The target is tubulin-specific chaperone A from Trichonephila, or possibly one domain of it: MDAETAKALRGRAKAALTGTKNFIEKDEQIFNNNNISNKLEKLELIYTEFDQADAALPFESSEMEEFEAKYYETKAKLQNILENLSVRTNVYMIIQMCF

The starting design is a 65-residue minibinder: SKEYKKRKRISKELTDILDEYEDVLDYELQLEIANVAIKDPTEEKLKKLKKKVKEAKLKKEKENQ

The two are predicted to dock like this:
Amino acid sequence: MDAETAKALRGRAKAALTGTKNFIEKDEQIFNNNNISNKLEKLELIYTEFDQADAALPFESSEMEEFEAKYYETKAKLQNILENLSVRTNVYMIIQMCF
Amino acid sequence: SKEYKKRKRISKELTDILDEYEDVLDYELQLEIANVAIKDPTEEKLKKLKKKVKEAKLKKEKENQ
Repeated sequence: MDAETAKALRGRAKAALTGTKNFIEKDEQIFNNNNISNKLEKLELIYTEFDQADAALPFESSEMEEFEAKYYETKAKLQNILENLSVRTNVYMIIQMCF
Repeated sequence: SKEYKKRKRISKELTDILDEYEDVLDYELQLEIANVAIKDPTEEKLKKLKKKVKEAKLKKEKENQ
């Protein structure tokens, strides 16, 4: 991978991560299992693209530490949302079983 | 080839814009610039994207006043 392609791919991955973060932080955003699961799947592709691109660039220019901090924060938020959605489903199922 | 060198120059200009103007570009424009640099670096698209970057810089300057 040449340096120009690596810079473009790293930039694309960074922008895509920001997009995922903005999705979570949008006041009017409705969360459901499908859109959170889709975002988690795409987030792993974003990480892979960043990792491969950053590794092809000089070590001195690596942005992995900053990227990983944002990635893990974003991933944790998506996982917490998904977990809360699952808890709601289980509560409804338990209530239905009692009635 | 001459076409290959032209594409590489355009891709480099777009990639340099991404690095230089990261703080003024929204993520949607960053994605567009990156995708053009990777997939289809043409003079027409370079010109169009440079105009969008100029507009983003102007908008950012107005917000900071």

The site runs along a helical stretch of the target from Glu4 to Asn22, with Asp2 in a loop just before it. Small residues such as Ala8, Ala15 and Gly19 sit among charged ones such as Lys7, Arg12 and Lys14, and the binder faces them with its first two helices. All structures and binding outcomes here are computed, and none has been measured.

Each mutant carries two swaps in the binder and is compared with the parent sequence, the best design up to that point.

## Mutant 1: positions 27 and 34

Tyrosine 27 goes to phenylalanine and alanine 34 to valine, both in helix 2. Tyr27 lies across the target's Ala15, Thr18 and Gly19, while Ala34 rests against its Arg12.

With these in place, the binder is predicted to bind far worse. No reliable bound structure emerges. The missing hydroxyl could matter, or valine, branched and less suited to helices, could crowd a space that fits alanine.

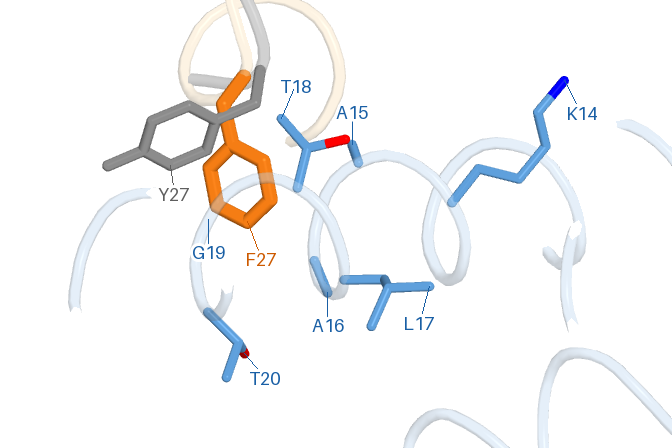
Tyrosine 27 to phenylalanine, overlaid on the parent's pose near target Ala15, Thr18 and Gly19, with the old side chain gray, the new one orange and target residues blue. The close-ups each come from a single predicted structure, whose polar contacts are dashed; the text goes by what most predictions agree on, which may be fewer bonds.

## Mutant 2: positions 22 and 27

Glutamate 22 goes to leucine and tyrosine 27 to isoleucine. Glu22, in helix 1, forms a salt bridge with the target's Lys14, near the patch Tyr27 covers.

The parent sequence is expected to remain much the better binder. The mutant's placement is uncertain. Leucine cannot pair with a charge and isoleucine lacks a broad ring, so either swap could be responsible.

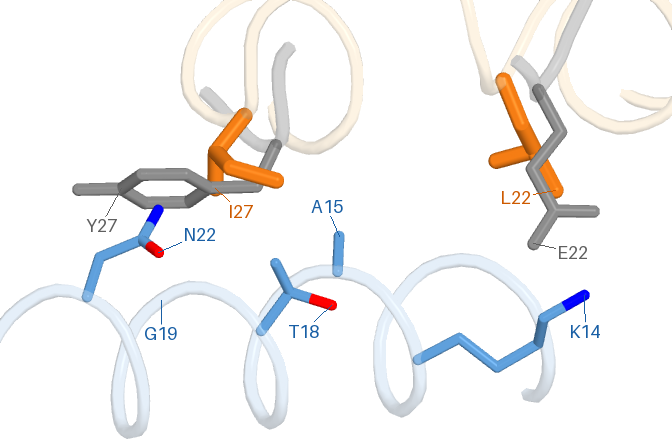
Glutamate 22 to leucine and tyrosine 27 to isoleucine, beside target Lys14, Ala15, Thr18 and Gly19.

## Mutant 3: positions 31 and 39

Leucine 31 goes to methionine and lysine 39 to arginine, both in helix 2. Leu31 nestles against the target's Arg12, Ala15 and Ala16, and Lys39 puts a positive charge near that same arginine.

The model expects essentially unaltered binding, and the parent stays. Met31 reaches the same residues as leucine, and Arg39 keeps the same charge pairing. Each swap preserves the original chemistry, which probably explains the tie.

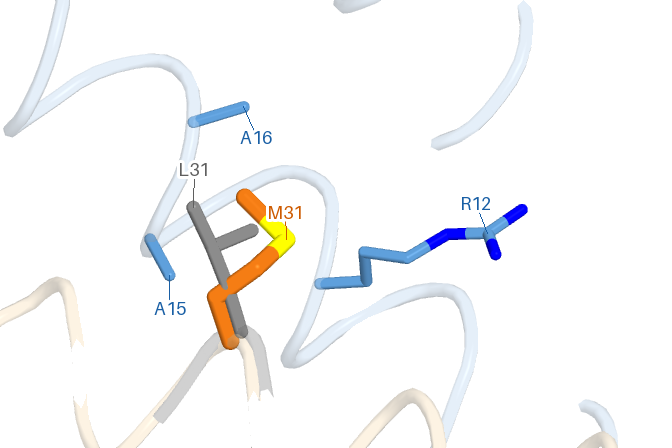
Leucine 31 to methionine, next to target Arg12, Ala15 and Ala16.

## Mutant 4: positions 27 and 39

Tyrosine 27 goes to leucine and lysine 39 to arginine. The tyrosine spans target Ala15, Thr18 and Gly19, and the lysine neighbors target Arg12.

Predicted affinity is far lower than the parent's. Leu27 keeps Ala15 and Thr18 but misses Gly19, and the binder's Leu31 loses target Ala16. Arg39, still near Arg12, was tolerated in mutant 3, so suspicion falls on the leucine. Glycine leaves a flat spot on a helix, which a ring may cover better.

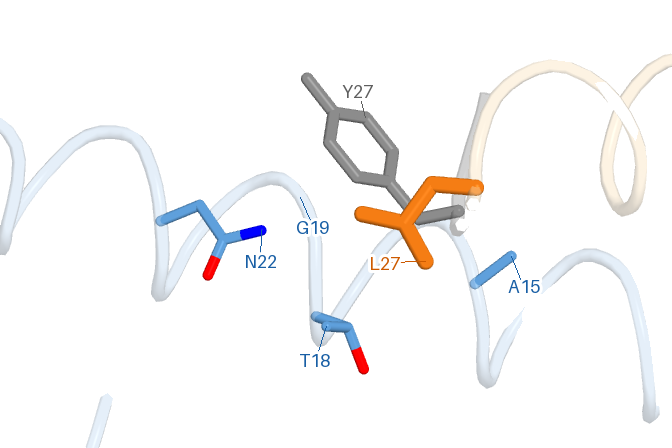
Tyrosine 27 to leucine, facing target Ala15, Thr18, Gly19 and Asn22.

## Mutant 5: positions 31 and 34

Leucine 31 goes to phenylalanine and alanine 34 to valine. Both original residues touch the target's Arg12, and Leu31 also meets its Ala15 and Ala16.

Modelled binding appears sharply diminished, with no trustworthy arrangement of the complex. Both swaps add bulk where the helices meet and may push them apart. Val34 also featured in mutant 1, making it a suspect, though it is never tested alone.

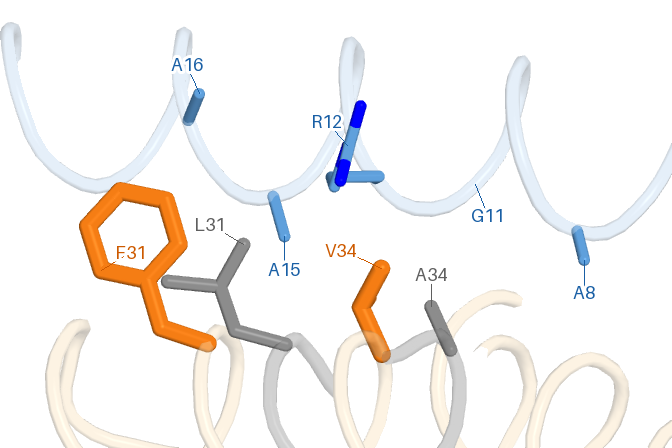
Leucine 31 to phenylalanine and alanine 34 to valine, near target Ala8, Arg12, Ala15 and Ala16.

## Mutant 6: positions 22 and 31

Glutamate 22 goes to lysine and leucine 31 to glutamate. Glu22 pairs with target Lys14, and Leu31 sits against target Arg12, Ala15 and Ala16.

The prediction is a major setback. Lys22 now faces another positive charge at Lys14, and Glu31 only grazes leucine's former partners. An acid beside Arg12 might look attractive, but no salt bridge appears, and the alanines probably favor a nonpolar neighbor.

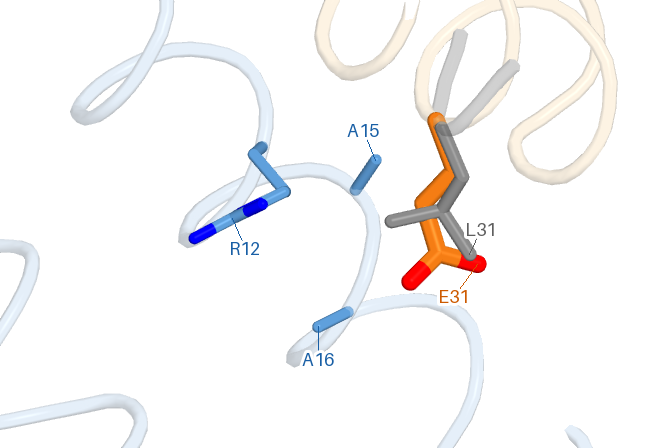
Leucine 31 to glutamate, beside target Arg12, Ala15 and Ala16.

## Mutant 7: positions 15 and 31

Threonine 15 goes to valine and leucine 31 to isoleucine. Thr15, in helix 1, leans on the target's Lys7, while Leu31 meets its Arg12, Ala15 and Ala16.

This binder is predicted to bind better, and it becomes the parent sequence. Val15 contacts target Glu4 and Ala8 as well as Lys7, and the binder's Lys8 gains a salt bridge to Glu4. Ile31 keeps Arg12 and Ala15 but drops Ala16, and the binder's Ile38 loses Arg12.

Valine has threonine's shape with a methyl in place of the hydroxyl, which may suit the carbon-rich stems of Glu4 and Lys7. Still, neither swap can claim the gain alone.

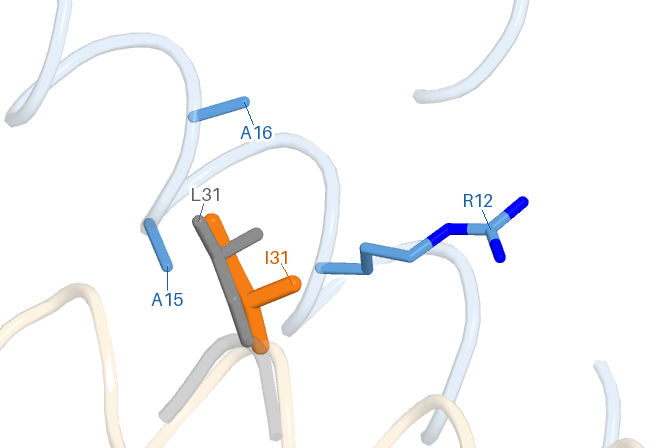
Leucine 31 to isoleucine, against target Arg12, Ala15 and Ala16.

## Mutant 8: positions 18 and 27

Leucine 18 goes to alanine and tyrosine 27 to lysine. Leu18, in helix 1, just brushes target Ala8. In this parent, Tyr27 covers target Ala15, Thr18, Gly19 and Asn22.

The parent is expected to outperform this mutant by a wide margin. Ala18 makes no lasting contact, Lys27 touches only Gly19, and the binder's Val15 loses target Glu4. A thin, charged chain is probably a poor substitute for the ring, though shrinking Leu18 may also contribute.

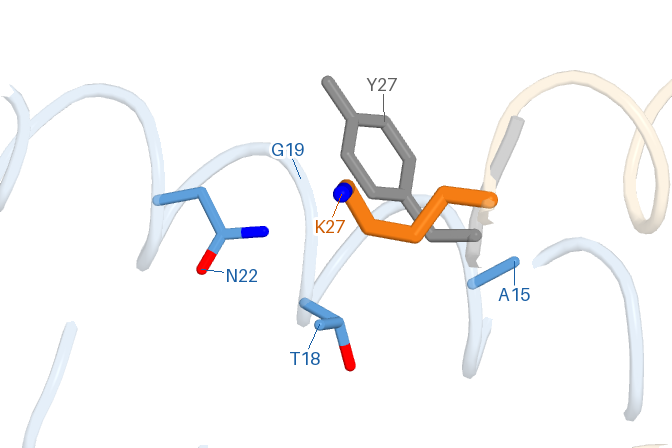
Tyrosine 27 to lysine, opposite target Ala15, Thr18, Gly19 and Asn22.

## Mutant 9: positions 30 and 35

Glutamine 30 goes to leucine and asparagine 35 to glutamine, both in helix 2. Gln30 lightly touches target Ala15, and Asn35 hydrogen-bonds to target Arg12.

The model expects weaker binding. Yet Leu30 settles against Ala15, and Gln35 keeps the hydrogen bond while also resting on Arg12. The contacts do not explain the decline.

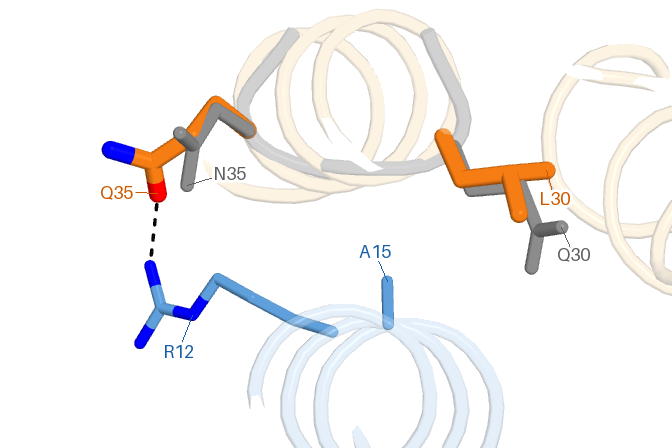
Glutamine 30 to leucine and asparagine 35 to glutamine, with target Arg12 and Ala15.

## Mutant 10: positions 27 and 37

Tyrosine 27 goes to asparagine and alanine 37 to leucine. Tyr27 covers the target patch from Ala15 to Asn22, while Ala37, in helix 2, skims target Ala8.

Computed affinity falls far below the parent's, and the binder finds no convincing position. Asparagine is probably too small and polar to replace the ring, and leucine may crowd Ala8.

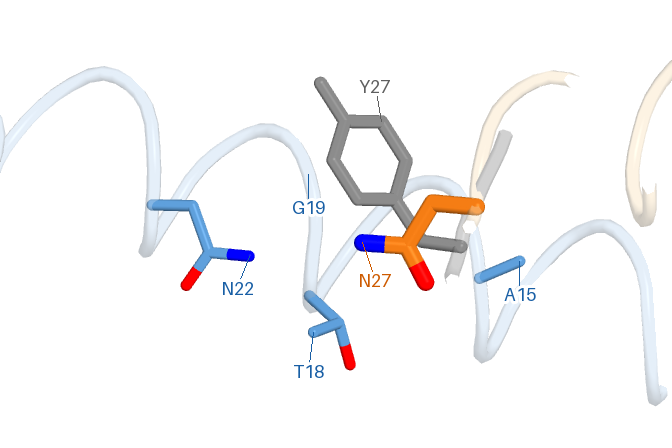
Tyrosine 27 to asparagine, near target Ala15, Thr18, Gly19 and Asn22.

## Mutant 11: positions 27 and 38

Tyrosine 27 goes to tryptophan and isoleucine 38 to valine. Tyr27 meets target Ala15, Thr18, Gly19 and Asn22, and Ile38, in helix 2, lies against target Ala8 and Leu9.

Predicted binding appears largely unaffected, so the parent is kept. Trp27 holds Ala15, Thr18 and Gly19, while Val38 keeps only Leu9. Tryptophan, like tyrosine, offers a broad ring with a polar group. That likeness may explain the tolerance, although the swaps could also offset each other.

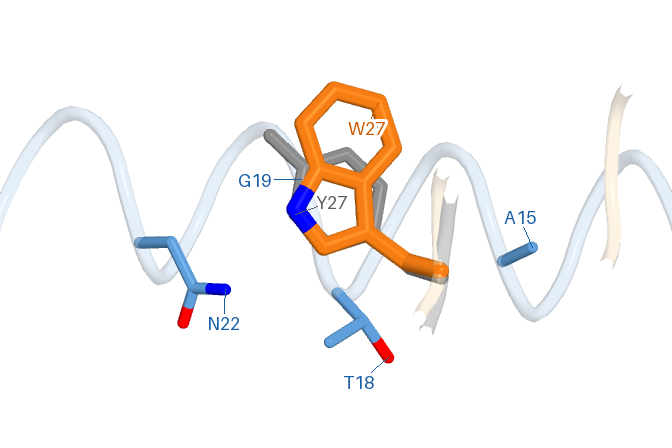
Tyrosine 27 to tryptophan, over target Ala15, Thr18, Gly19 and Asn22.

## Mutant 12: positions 18 and 22

Leucine 18 and glutamate 22 both go to arginine. Leu18 grazes target Ala8, and Glu22 bridges to target Lys14.

In the model this is a severe setback, leaving no dependable complex. Both swaps bring positive charge toward a target face already bearing Lys7, Arg12 and Lys14, so repulsion is a likely cause.

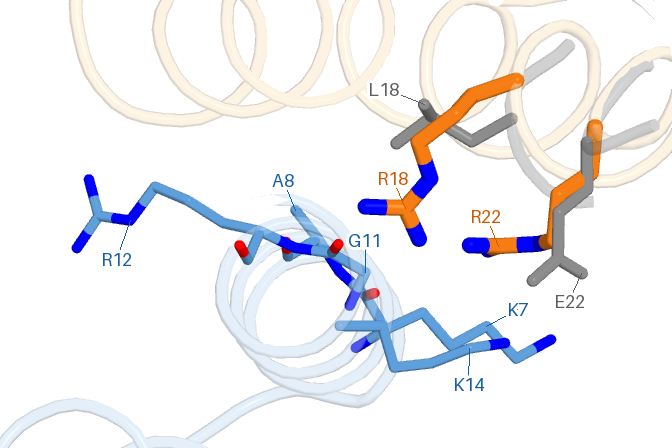
Leucine 18 and glutamate 22 to arginine, overlaid on the parent's pose near target Lys7, Ala8, Arg12 and Lys14.

## Mutant 13: positions 22 and 31

Glutamate 22 and isoleucine 31 both go to lysine. Glu22 pairs with target Lys14, and Ile31 rests on target Arg12 and Ala15.

The binder is predicted to bind far worse, and where it sits is unclear. Each new lysine would face a positive target residue. Both charges have now fared badly at position 31, though each came with Lys22.

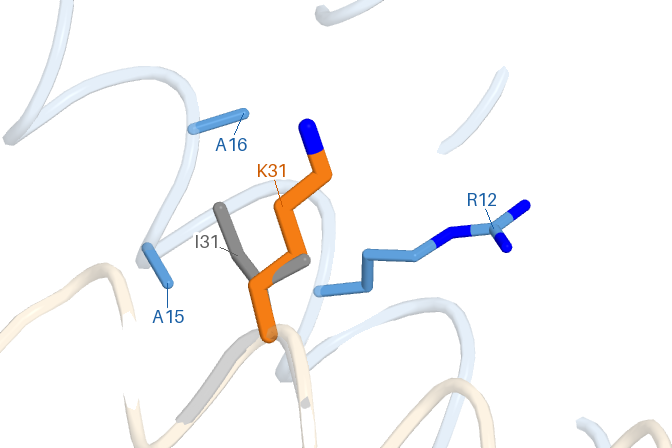
Isoleucine 31 to lysine, overlaid on the parent's pose beside target Arg12, Ala15 and Ala16.

## Mutant 14: positions 22 and 38

Glutamate 22 goes to aspartate and isoleucine 38 to phenylalanine. Glu22 reaches target Lys14, and Ile38 contacts target Ala8 and Leu9.

The parent is expected to stay far ahead, and the mutant yields no credible bound structure. Aspartate keeps the charge but may be too short for the salt bridge, while phenylalanine may be too bulky for its slot.

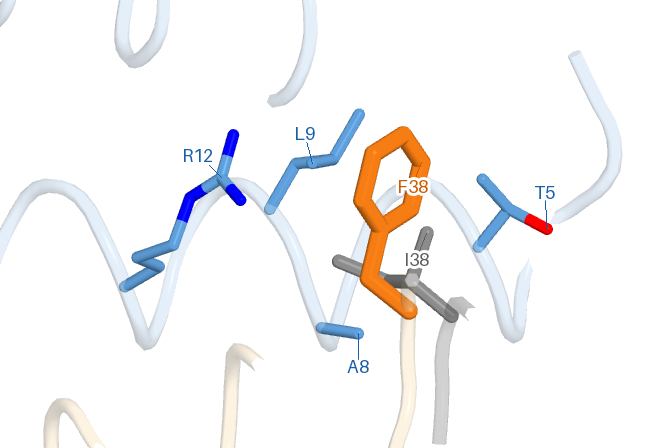
Isoleucine 38 to phenylalanine, near target Thr5, Ala8, Leu9 and Arg12.

## Mutant 15: positions 34 and 37

Alanine 34 goes to glycine and alanine 37 to proline. In this parent, Ala34 fits against target Ala8 and Arg12, and Ala37 brushes Ala8.

The model expects greatly diminished binding and cannot place the binder reliably. Glycine loosens helices and proline breaks their backbone hydrogen bonding, so helix 2 itself may suffer.

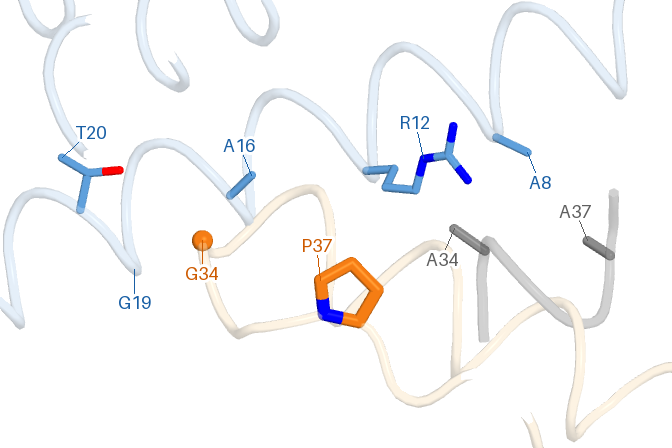
Alanine 34 to glycine and alanine 37 to proline, overlaid on the parent's pose near target Ala8 and Arg12.

## Mutant 16: positions 11 and 19

Serine 11 goes to lysine and aspartate 19 to glutamate, both in helix 1. Ser11 has no consistent target partner, and Asp19 just reaches target Lys7.

Predicted affinity is higher, and this mutant becomes the parent sequence. Lys11 forms a salt bridge with target Asp2, rests against Glu4 and hydrogen-bonds to Thr5. Glu19 lightly touches target Lys7 and Arg10. Meanwhile, the binder's Lys8 gives up salt bridges to Asp2 and Glu4, and its Val15 loses target Ala8.

Position 11 may be a better perch than position 8 for reaching this acidic end of the site, though Glu19 could share the credit.

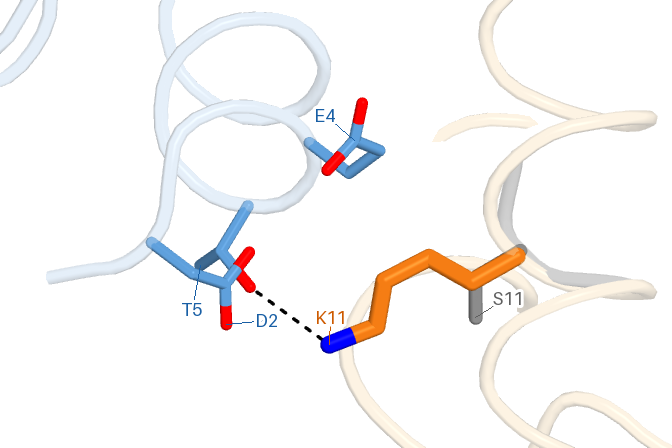
Serine 11 to lysine, with target Asp2, Glu4 and Thr5.

## Mutant 17: positions 12 and 37

Lysine 12 goes to histidine and alanine 37 to methionine. The binder's Lys12, in helix 1, grazes target Glu4, and Ala37 skims target Ala8.

Modelled binding appears much weaker. His12 has no stable target contact, and the binder's Lys11 loses its hydrogen bond to target Thr5. However, Met37 presses against Ala8, Glu19 gains a salt bridge to target Lys7, and Lys39 leaves the vicinity of target Arg12. These mixed changes do not readily explain so large a drop, though less positive charge near Glu4 may contribute.

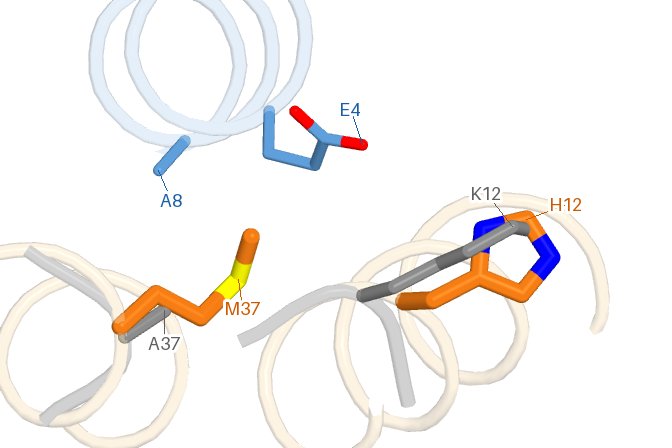
Lysine 12 to histidine and alanine 37 to methionine, near target Glu4 and Ala8.

## What this target wants

The best design overall is mutant 16: SKEYKKRKRIKKELVDILEEYEDVLDYELQIEIANVAIKDPTEEKLKKLKKKVKEAKLKKEKENQ

It carries serine 11 to lysine, threonine 15 to valine, aspartate 19 to glutamate and leucine 31 to isoleucine. It is predicted to bind far better than the start, with a confidently modelled interface.

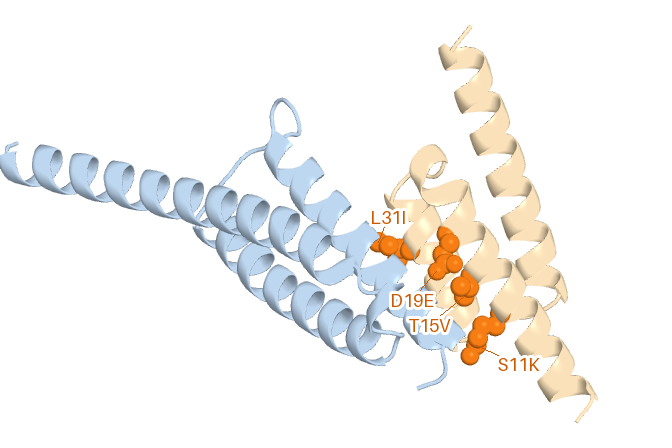
The final complex, with the target pale blue, the binder pale orange and side chains that differ from the start as orange spheres.

On binder helix 1, the predictions favor charges that complement the target: lysine at 11 for Asp2 and Glu4, and glutamate at 22 for Lys14. Between them, a compact valine at 15 suits the stems of target Glu4 and Lys7.

On helix 2, they favor tyrosine or tryptophan at 27 over target Ala15, Thr18 and Gly19, and a medium nonpolar side chain at 31 against Arg12 and Ala15. Isoleucine or valine fits at 38 beside target Leu9. Alanines at 34 and 37, glutamine at 30 and the hydrogen-bonding asparagine at 35 are best retained.

Because the swaps come in pairs, the warnings are inferences. The predictions argue against replacing Glu22, losing the ring at 27, putting charge at 31, adding bulk at 34, 37 or 38, and placing glycine or proline in helix 2.